# Mutating a minibinder against a Bacteroidota response regulator

The target was a response regulator from Bacteroidota, possibly a single domain of it.

Target sequence: MKKIFHIDDNEELVEITEIILGKDYEVRSRSTVEGIAGELRNFNPDLILIDHFIGELNSEEILKDIHTEIPDFSIPVVLYSASYDIEEKARKLGASGFIEKPSSIQYIKDYISQFFNKAS

Starting binder sequence: NEEDERLERIILARLFRRLRKLLRKYARKLRRRGDEDEDDEDRGAVVGEARDVLDNPDEADVMAIQRIVPQFRKIVQ

Co-folded model of the target and the binder:
């Protein structure tokens, strides 16, 4: 079973994402970034879903901190955000893709399924 | 598909419960203080949209409510 780590401070979206994806994937969620490198080592996810803004930090700052603590960090990242420039932000982030908020249940399920099928 | 429709119903039920709770909390705030923020046009639009969604449950979808709930939470907070 593929493992997804979701970083988002939106409580409703975290709950929705777990409902949509939790039957087919093991989903773990965090709303803050304290100790996140240790969580990543422990959980060893196959994919990170990250919002662009988490509290006062952005995804670039968060991933930079992760790379500092995990220098060989290679887990694919998908940007999941409402940002109007999400495609450019995902590219600058080096993300493997992006999902624009809001998205339908079908789109989210298909995107994640296709992502893992292409990666395998 | 049938599974997606079932998931949608589960999600909608949770989101509707959350919206109703937020509306009750907001109404209590207005009654308590005679809210001076009521003139804010953006806040009124969010409240109106939330009420429209709850009044028209057959037309609601997850995407529409997914946008409204966080905005409304900020207003009540």
């Amino acid at each position: 079973m593929k493992k997804i780590f979701h970083i988002d401070d939106n409580e409703e979206l975290v709950e929705i994402t777990e409902i949509i994806l939790g039957k087919d994937y093991e989903v773990r969620s965090r709303s803050t970034v304290e100790g996140i490198a240790g969580e990543l080592r422990n959980f060893n996810p196959d994919l990170i879903l990250i919002d662009h803004f988490i509290g006062e930090l952005n995804s670039e700052e968060i991933l930079k901190d992760i790379h500092t603590e995990i220098p060989d960090f290679s887990i694919p990242v998908v940007l999941y955000s409402a940002s109007y420039d999400i495609e450019e932000k995902a590219r600058k982030l080096g993300a493997s893709g992006f999902i624009e908020k809001p998205s339908s249940i079908q789109y989210i399920k298909d995107y994640i399924s296709q992502f893992f099928n292409k990666a395998s | 598909n049938e599974e997606d429709e079932r998931l949608e119903r589960i999600i909608l039920a949770r989101l509707f419960r959350r919206l109703r709770k937020l509306l009750r909390k907001y109404a209590r705030k207005l009654r308590r203080r005679g809210d001076e923020d009521e003139d804010d046009e953006d806040r009124g639009a969010v409240v109106g949209e939330a009420r429209d969604v709850l009044d028209n449950p057959d037309e609601a979808d997850v995407m529409a409510i997914q946008r409204i709930v966080p905005q409304f939470r900020k207003i009540v907070q």

All structures here were modeled, so every effect on binding is a prediction rather than a measurement.

## 1. D4→W and L15→V

Both mutations lay in the binder's first helix. The starting design served as the incumbent, the best design so far, but could not be placed reliably on the target, so its contacts were unknown. The mutant was predicted to be a worse binder. Its placement was also uncertain, leaving no structural explanation.

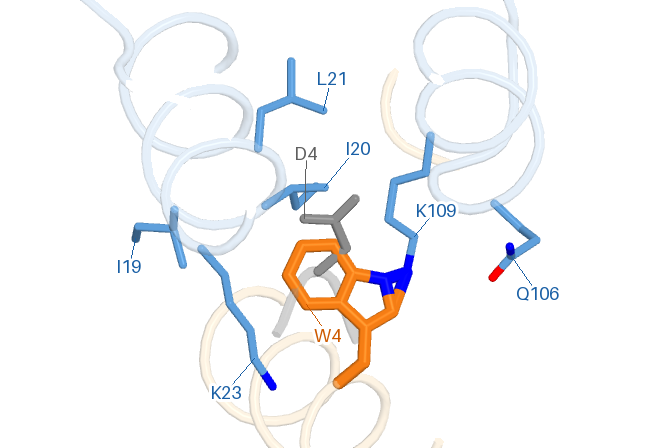
D4→W near target I19, I20 and K109, with the old binder overlaid on the new pose (old side chain gray, new orange, target residues blue). Throughout, dashed lines are the polar contacts of just the one model drawn; the description keeps to bonds found in a majority of the models.

## 2. R73→F

An aromatic ring replaced a positive charge in the binder's third helix, where no contacts could yet be assigned. R73→F likely disfavored complex formation, and the binding mode remained unresolved.

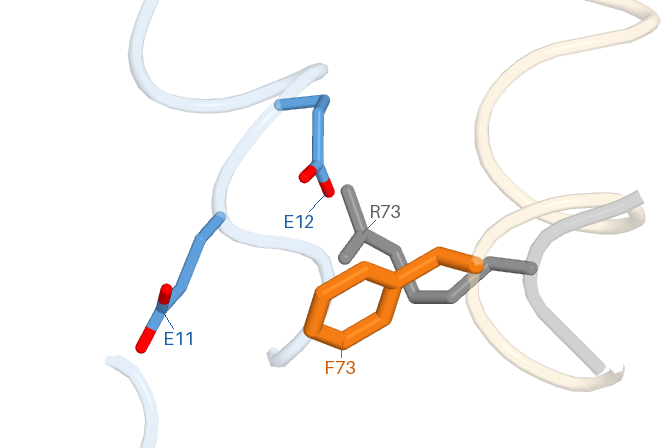
R73→F with target E11 and E12.

## 3. Q66→M

This mutation exchanged an amide in the third helix, its partners unknown, for a flexible thioether. It made predicted binding weaker. Neither model was dependable enough to show why.

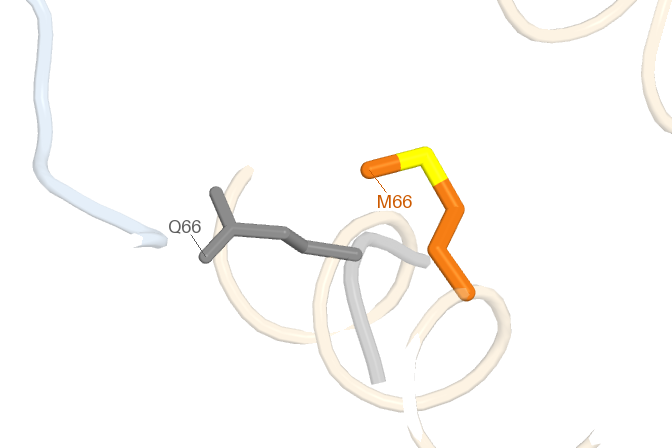
Q66→M, with the old binder overlaid on the new pose and no target residue near enough to draw.

## 4. M63→A

Binder M63, also in the third helix and without known partners, was cut back to a methyl group. The mutant was expected to be a weaker binder than the incumbent, and it too lacked a settled position.

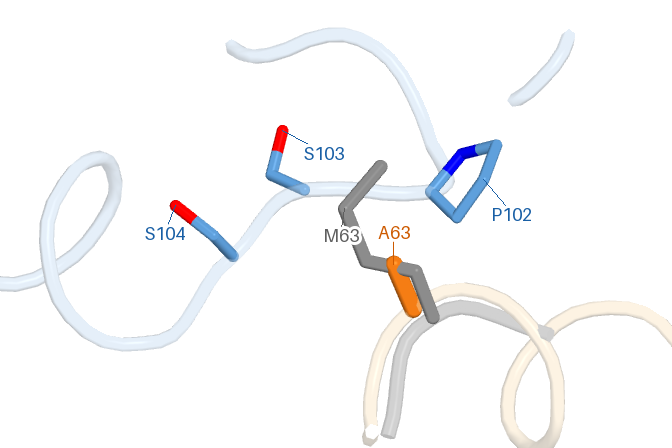
M63→A with target P102, S103 and S104.

## 5. M63→F and V69→R

An aromatic ring and a positive charge entered the third helix together, at sites whose contacts were still undefined. The mutant was computed to be a worse binder. No trustworthy complex emerged, and the two effects could not be separated.

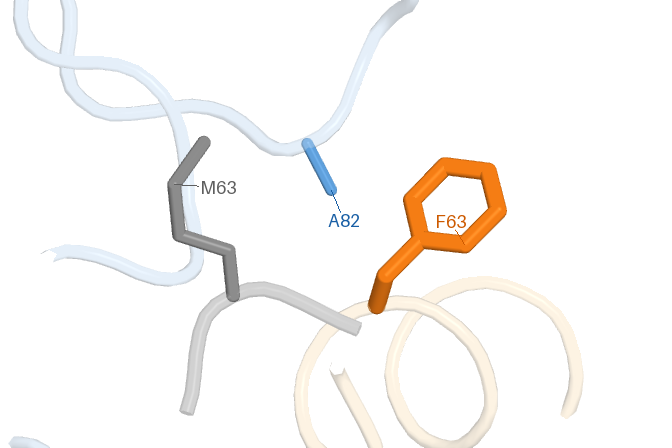
M63→F near target A82, with the old binder overlaid on the new pose.

## 6. L7→Q

A polar amide replaced a leucine of unknown contacts in the first helix. L7→Q likely disfavored complex formation. Lost hydrophobic surface was a possible cause, but the docking stayed too uncertain to tell.

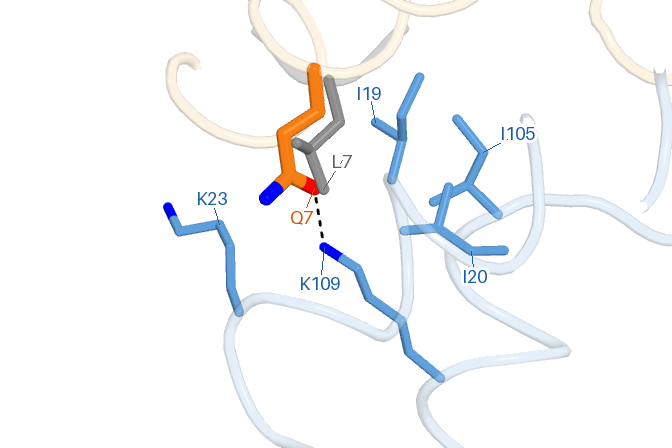
L7→Q with target I19, I20, I105 and K109.

## 7. I10→E and P70→I

The first helix gained an acid and the third lost a proline; neither original residue had assignable contacts. The pair made predicted binding stronger, and the mutant became the incumbent.

A credible complex now appeared. Binder I70 lay against target L13, A82 and K101, while binder E10 only grazed target I19. Proline lacks the backbone NH needed for helical hydrogen bonding, so isoleucine may have steadied the helix while adding nonpolar contact. Neither mutation was tested alone.

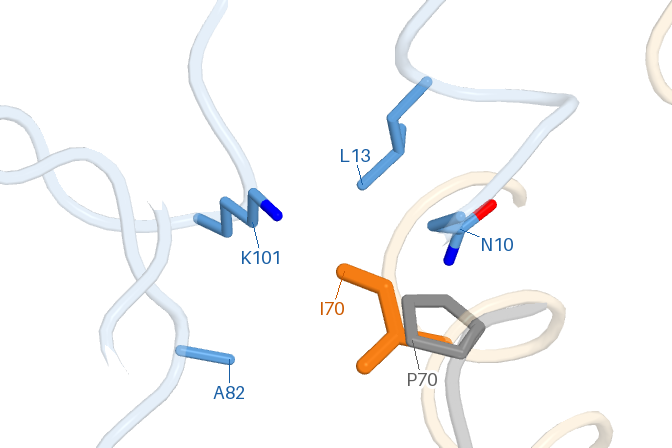
P70→I with target N10, L13, A82 and K101, the old binder overlaid on the new pose.

## 8. I11→V

Binder I11, in the first helix, sat against a hydrophobic patch formed by target I16, I19, I20 and I105. The mutant, one methylene smaller, was predicted to be a much stronger binder and became the incumbent.

V11 kept all these partners except I19. Binder L7 also reached target I105, and binder R14 reached target I16. The shorter side chain probably let the helix settle closer, bringing its neighbors into contact.

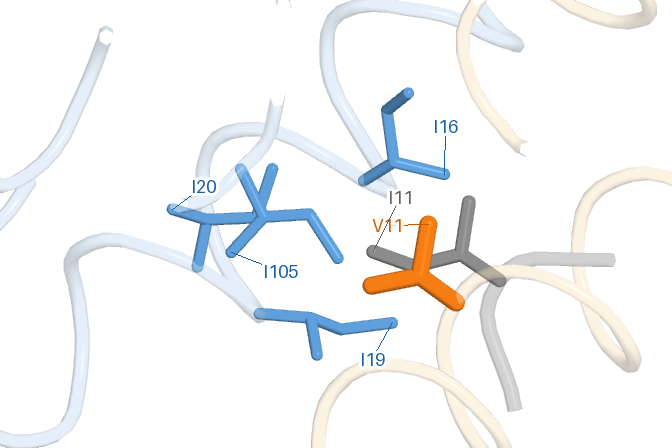
I11→V with target I16, I19, I20 and I105.

## 9. M63→L and Q66→D

Binder M63 rested on the target's P102–S104 loop. Binder Q66 touched target L13, I16 and P102 and hydrogen-bonded to the S103 backbone. The mutant was predicted to be a far worse binder than the incumbent.

It had no reliable placement. A short, charged aspartate may have suited these nonpolar surroundings poorly, although the leucine could also have contributed.

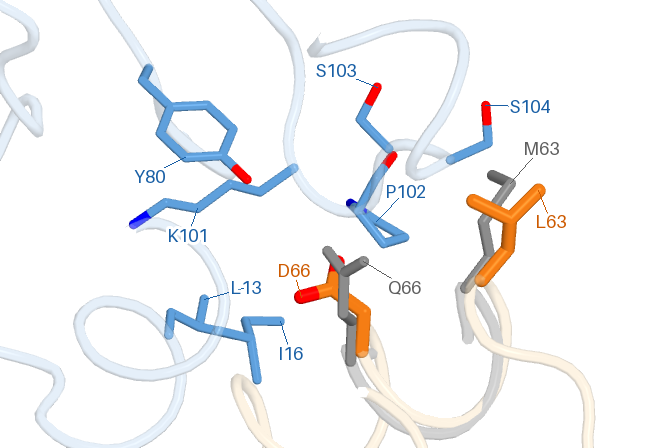
M63→L and Q66→D with target L13, I16 and P102–S104, the mutant overlaid on the earlier design's pose.

## 10. L15→M

In the first helix, binder L15 touched target I16. L15→M likely disfavored complex formation.

Methionine kept that contact and added target E12, but binder V11 traded target I20 and I105 for I19, and binder L7 lost I19. Binder E3 also approached target D24, a like charge. The longer side chain may have nudged the helix off its hydrophobic seat.

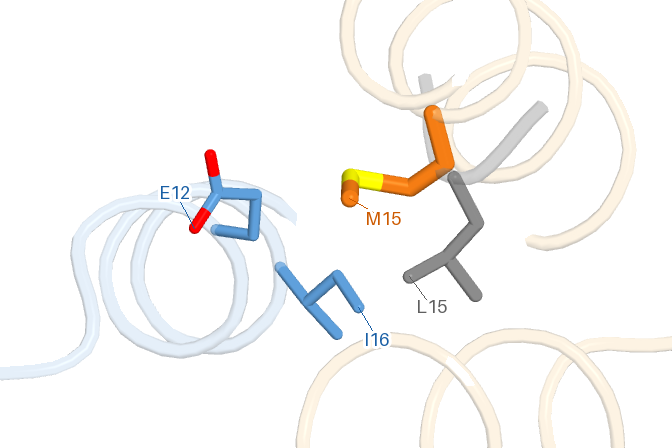
L15→M with target E12 and I16.

## 11. Q66→L and R67→K

Binder Q66 bridged target L13, I16 and the P102–S103 loop, whereas binder R67 only brushed P102. The mutations made predicted binding much weaker.

The complex again became ill-defined. Leucine could not supply the side-chain hydrogen bond and its branch may have fitted badly, but the lysine's share was unknown.

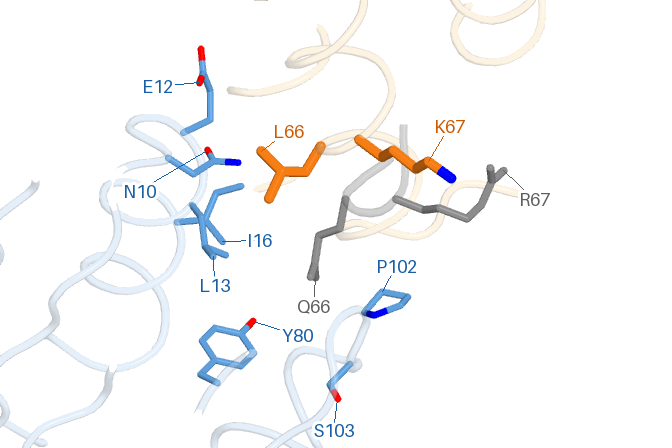
Q66→L and R67→K with target L13, I16, P102 and S103.

## 12. R14→H and L22→F

In the first helix, binder R14 lay along target E15, I16 and I19, forming a salt bridge with E15, and binder L22 touched target E12. The mutant was expected to be a far weaker binder than the incumbent.

H14 hydrogen-bonded to E15 and kept I19 but lost I16; F22 still met E12. Binder V11 lost target I20, and binder R6 neared the similarly charged target K23. Either ring might have displaced the helix.

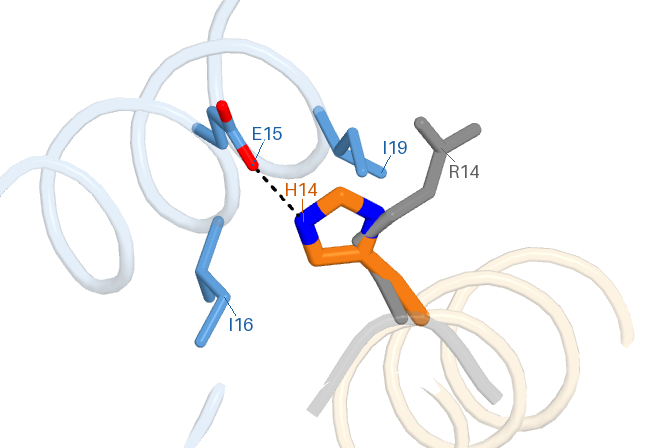
R14→H with target E15, I16 and I19.

## 13. L12→M and Q66→M

Binder L12, in the first helix, had no consistent target partner, while Q66 touched target L13, I16 and P102 and bonded to the S103 backbone. The mutant was predicted to be about as good a binder as the incumbent, which was retained.

M12 likewise made no lasting contact, M66 touched only P102, and binder V11 lost target I20. The hydrogen bond therefore appeared dispensable here, although Q66→M had been unfavorable in the starting design.

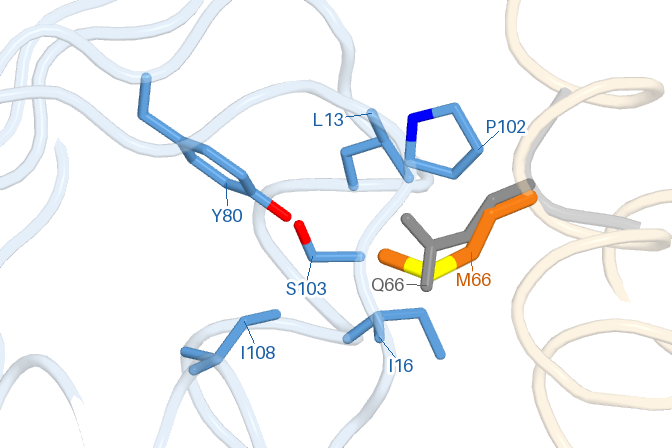
Q66→M with target L13, I16, P102 and S103.

## 14. R14→Y and M63→H

Binder R14 paired with target E15 and touched I16 and I19; binder M63 covered target P102–S104. Together, the mutations likely disfavored complex formation.

Y14 met target E12, E15 and I16, and H63 lost S104. Binder R18 lost its salt bridge to E15, while binder R73 left target D9 and N10 and leaned on E12. The rings may have disturbed these polar anchors.

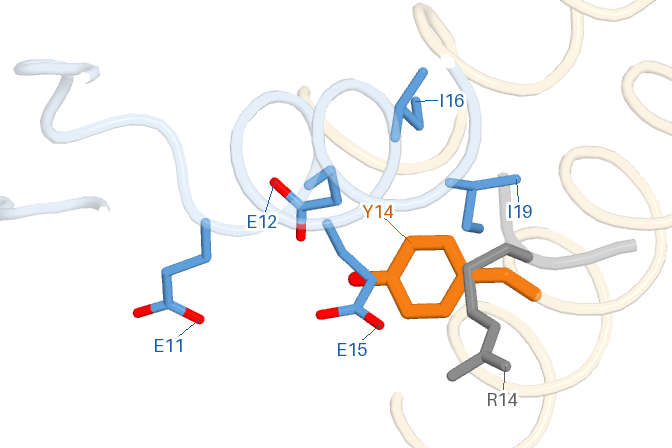
R14→Y with target E12, E15, I16 and I19.

## 15. L15→H and R67→L

Binder L15 contacted target I16, and binder R67 skimmed target P102. The pair made predicted binding much weaker.

No dependable binding mode remained. A polar imidazole beside I16 was a plausible cause, but an effect of replacing R67 could not be excluded.

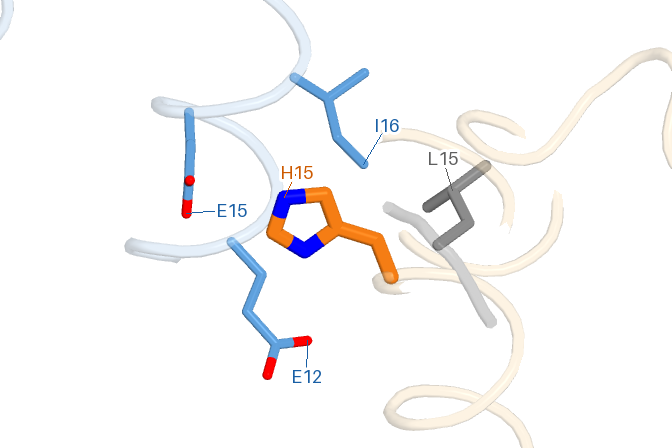
L15→H with target E12, E15 and I16.

## 16. R14→A and M63→V

Both side chains were shortened: binder R14, which spanned target E15, I16 and I19, and binder M63, on the target's P102–S104 loop. The mutant was computed to be a stronger binder and became the incumbent.

A14 made only glancing contact with the same residues, and V63 kept P102 and S104. Binder R17 took up a salt bridge with target E15, and binder R18 reached target E11. Less bulk may have eased the fit while a neighbor supplied the charge, though neither mutation could be credited alone.

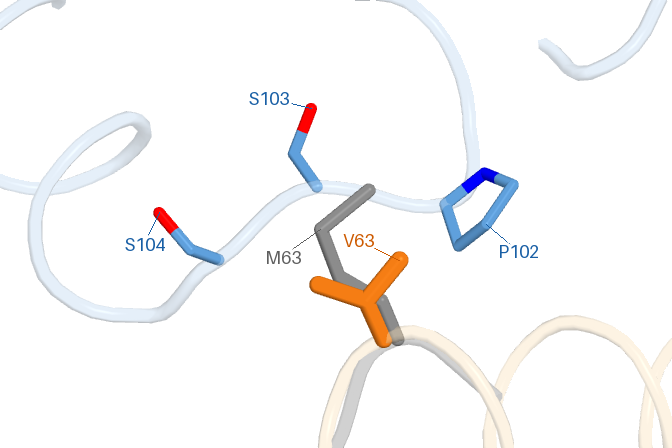
M63→V with target P102, S103 and S104.

## 17. V11→T and R73→S

Binder V11 now touched target I16, I19, I20 and I105. Binder R73 hydrogen-bonded to the target's D9 backbone, lay against N10 and formed a salt bridge with E12. The mutant was predicted to be a worse binder than the incumbent.

T11 kept only I20 and I105, and S73 made just a hydrogen bond to N10, although binder R18 paired with E12. Both a hydroxyl in the hydrophobic patch and the loss of arginine's reach could have been costly.

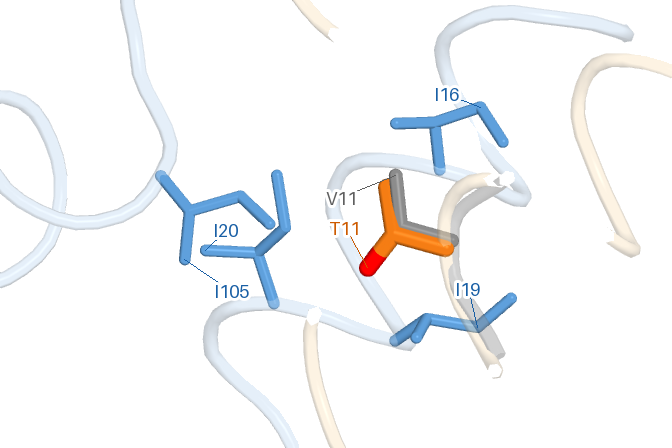
V11→T with target I16, I19, I20 and I105.

## 18. D4→M and D42→E

Binder D4 formed a salt bridge with target K109, while D42, in the second helix, had no regular partner. The mutations likely left complex formation about unchanged, and the incumbent stayed.

M4 lay against target I105 and K109, perhaps replacing charge pairing with comparable nonpolar contact. E42 remained unengaged.

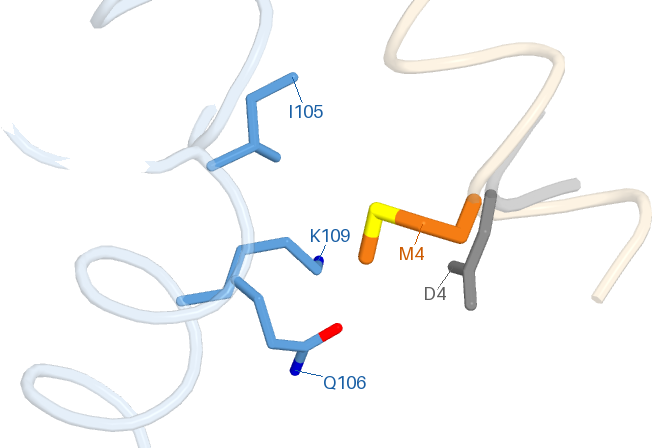
D4→M with target I105, Q106 and K109.

## 19. K21→R and Q66→M

Binder K21, in the first helix, had no persistent contact; Q66 still joined target L13 and I16 to the P102–S103 loop. The mutations made predicted binding essentially no different, and the incumbent was kept.

R21 formed a salt bridge with target E11, and M66 touched L13 and P102. The S103 hydrogen bond disappeared, as did binder V11's contact with target I20. Gains and losses may have canceled.

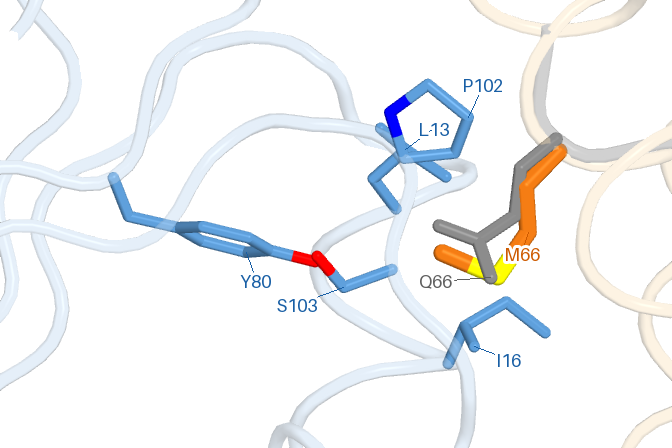
Q66→M with target L13, I16, P102 and S103.

## What the target favors

The best design was mutant 16, carrying I10→E, I11→V, R14→A, M63→V and P70→I. It had a confidently modeled interface and was predicted to bind far better than the starting design.

Final binder sequence: NEEDERLEREVLAALFRRLRKLLRKYARKLRRRGDEDEDDEDRGAVVGEARDVLDNPDEADVVAIQRIVIQFRKIVQ

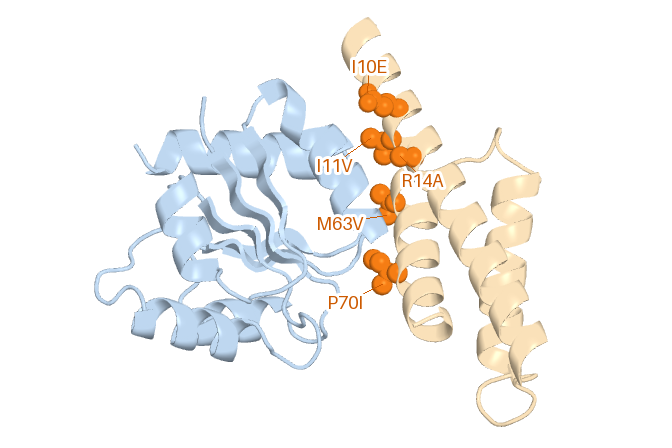
The final complex, with the target pale blue, the binder pale orange and side chains that differ from the start as orange spheres.

The predictions favored compact hydrophobic residues against target I16, I19, I20 and I105: valine at binder position 11, the clearest single gain, flanked by L7 and L15. On the third helix, they favored V63 and I70 against the target's K101–S104 loop. Position 66 suited glutamine, with methionine tolerated in later double mutants.

Complementary charges surrounded this core. Binder R17, R18 and R73 paired with the target's acidic E11, E12 and E15, while binder E10 and D4 met target K23 and K109. Position 4 also accepted methionine, and position 14 could be as small as alanine.

The predictions argued against methionine at binder position 15. More tentatively, since the evidence came from double mutants or uncertain models, they disfavored polar residues at 7, 11 and 15, rings at 14 and 63, aspartate or leucine at 66, and replacing R73.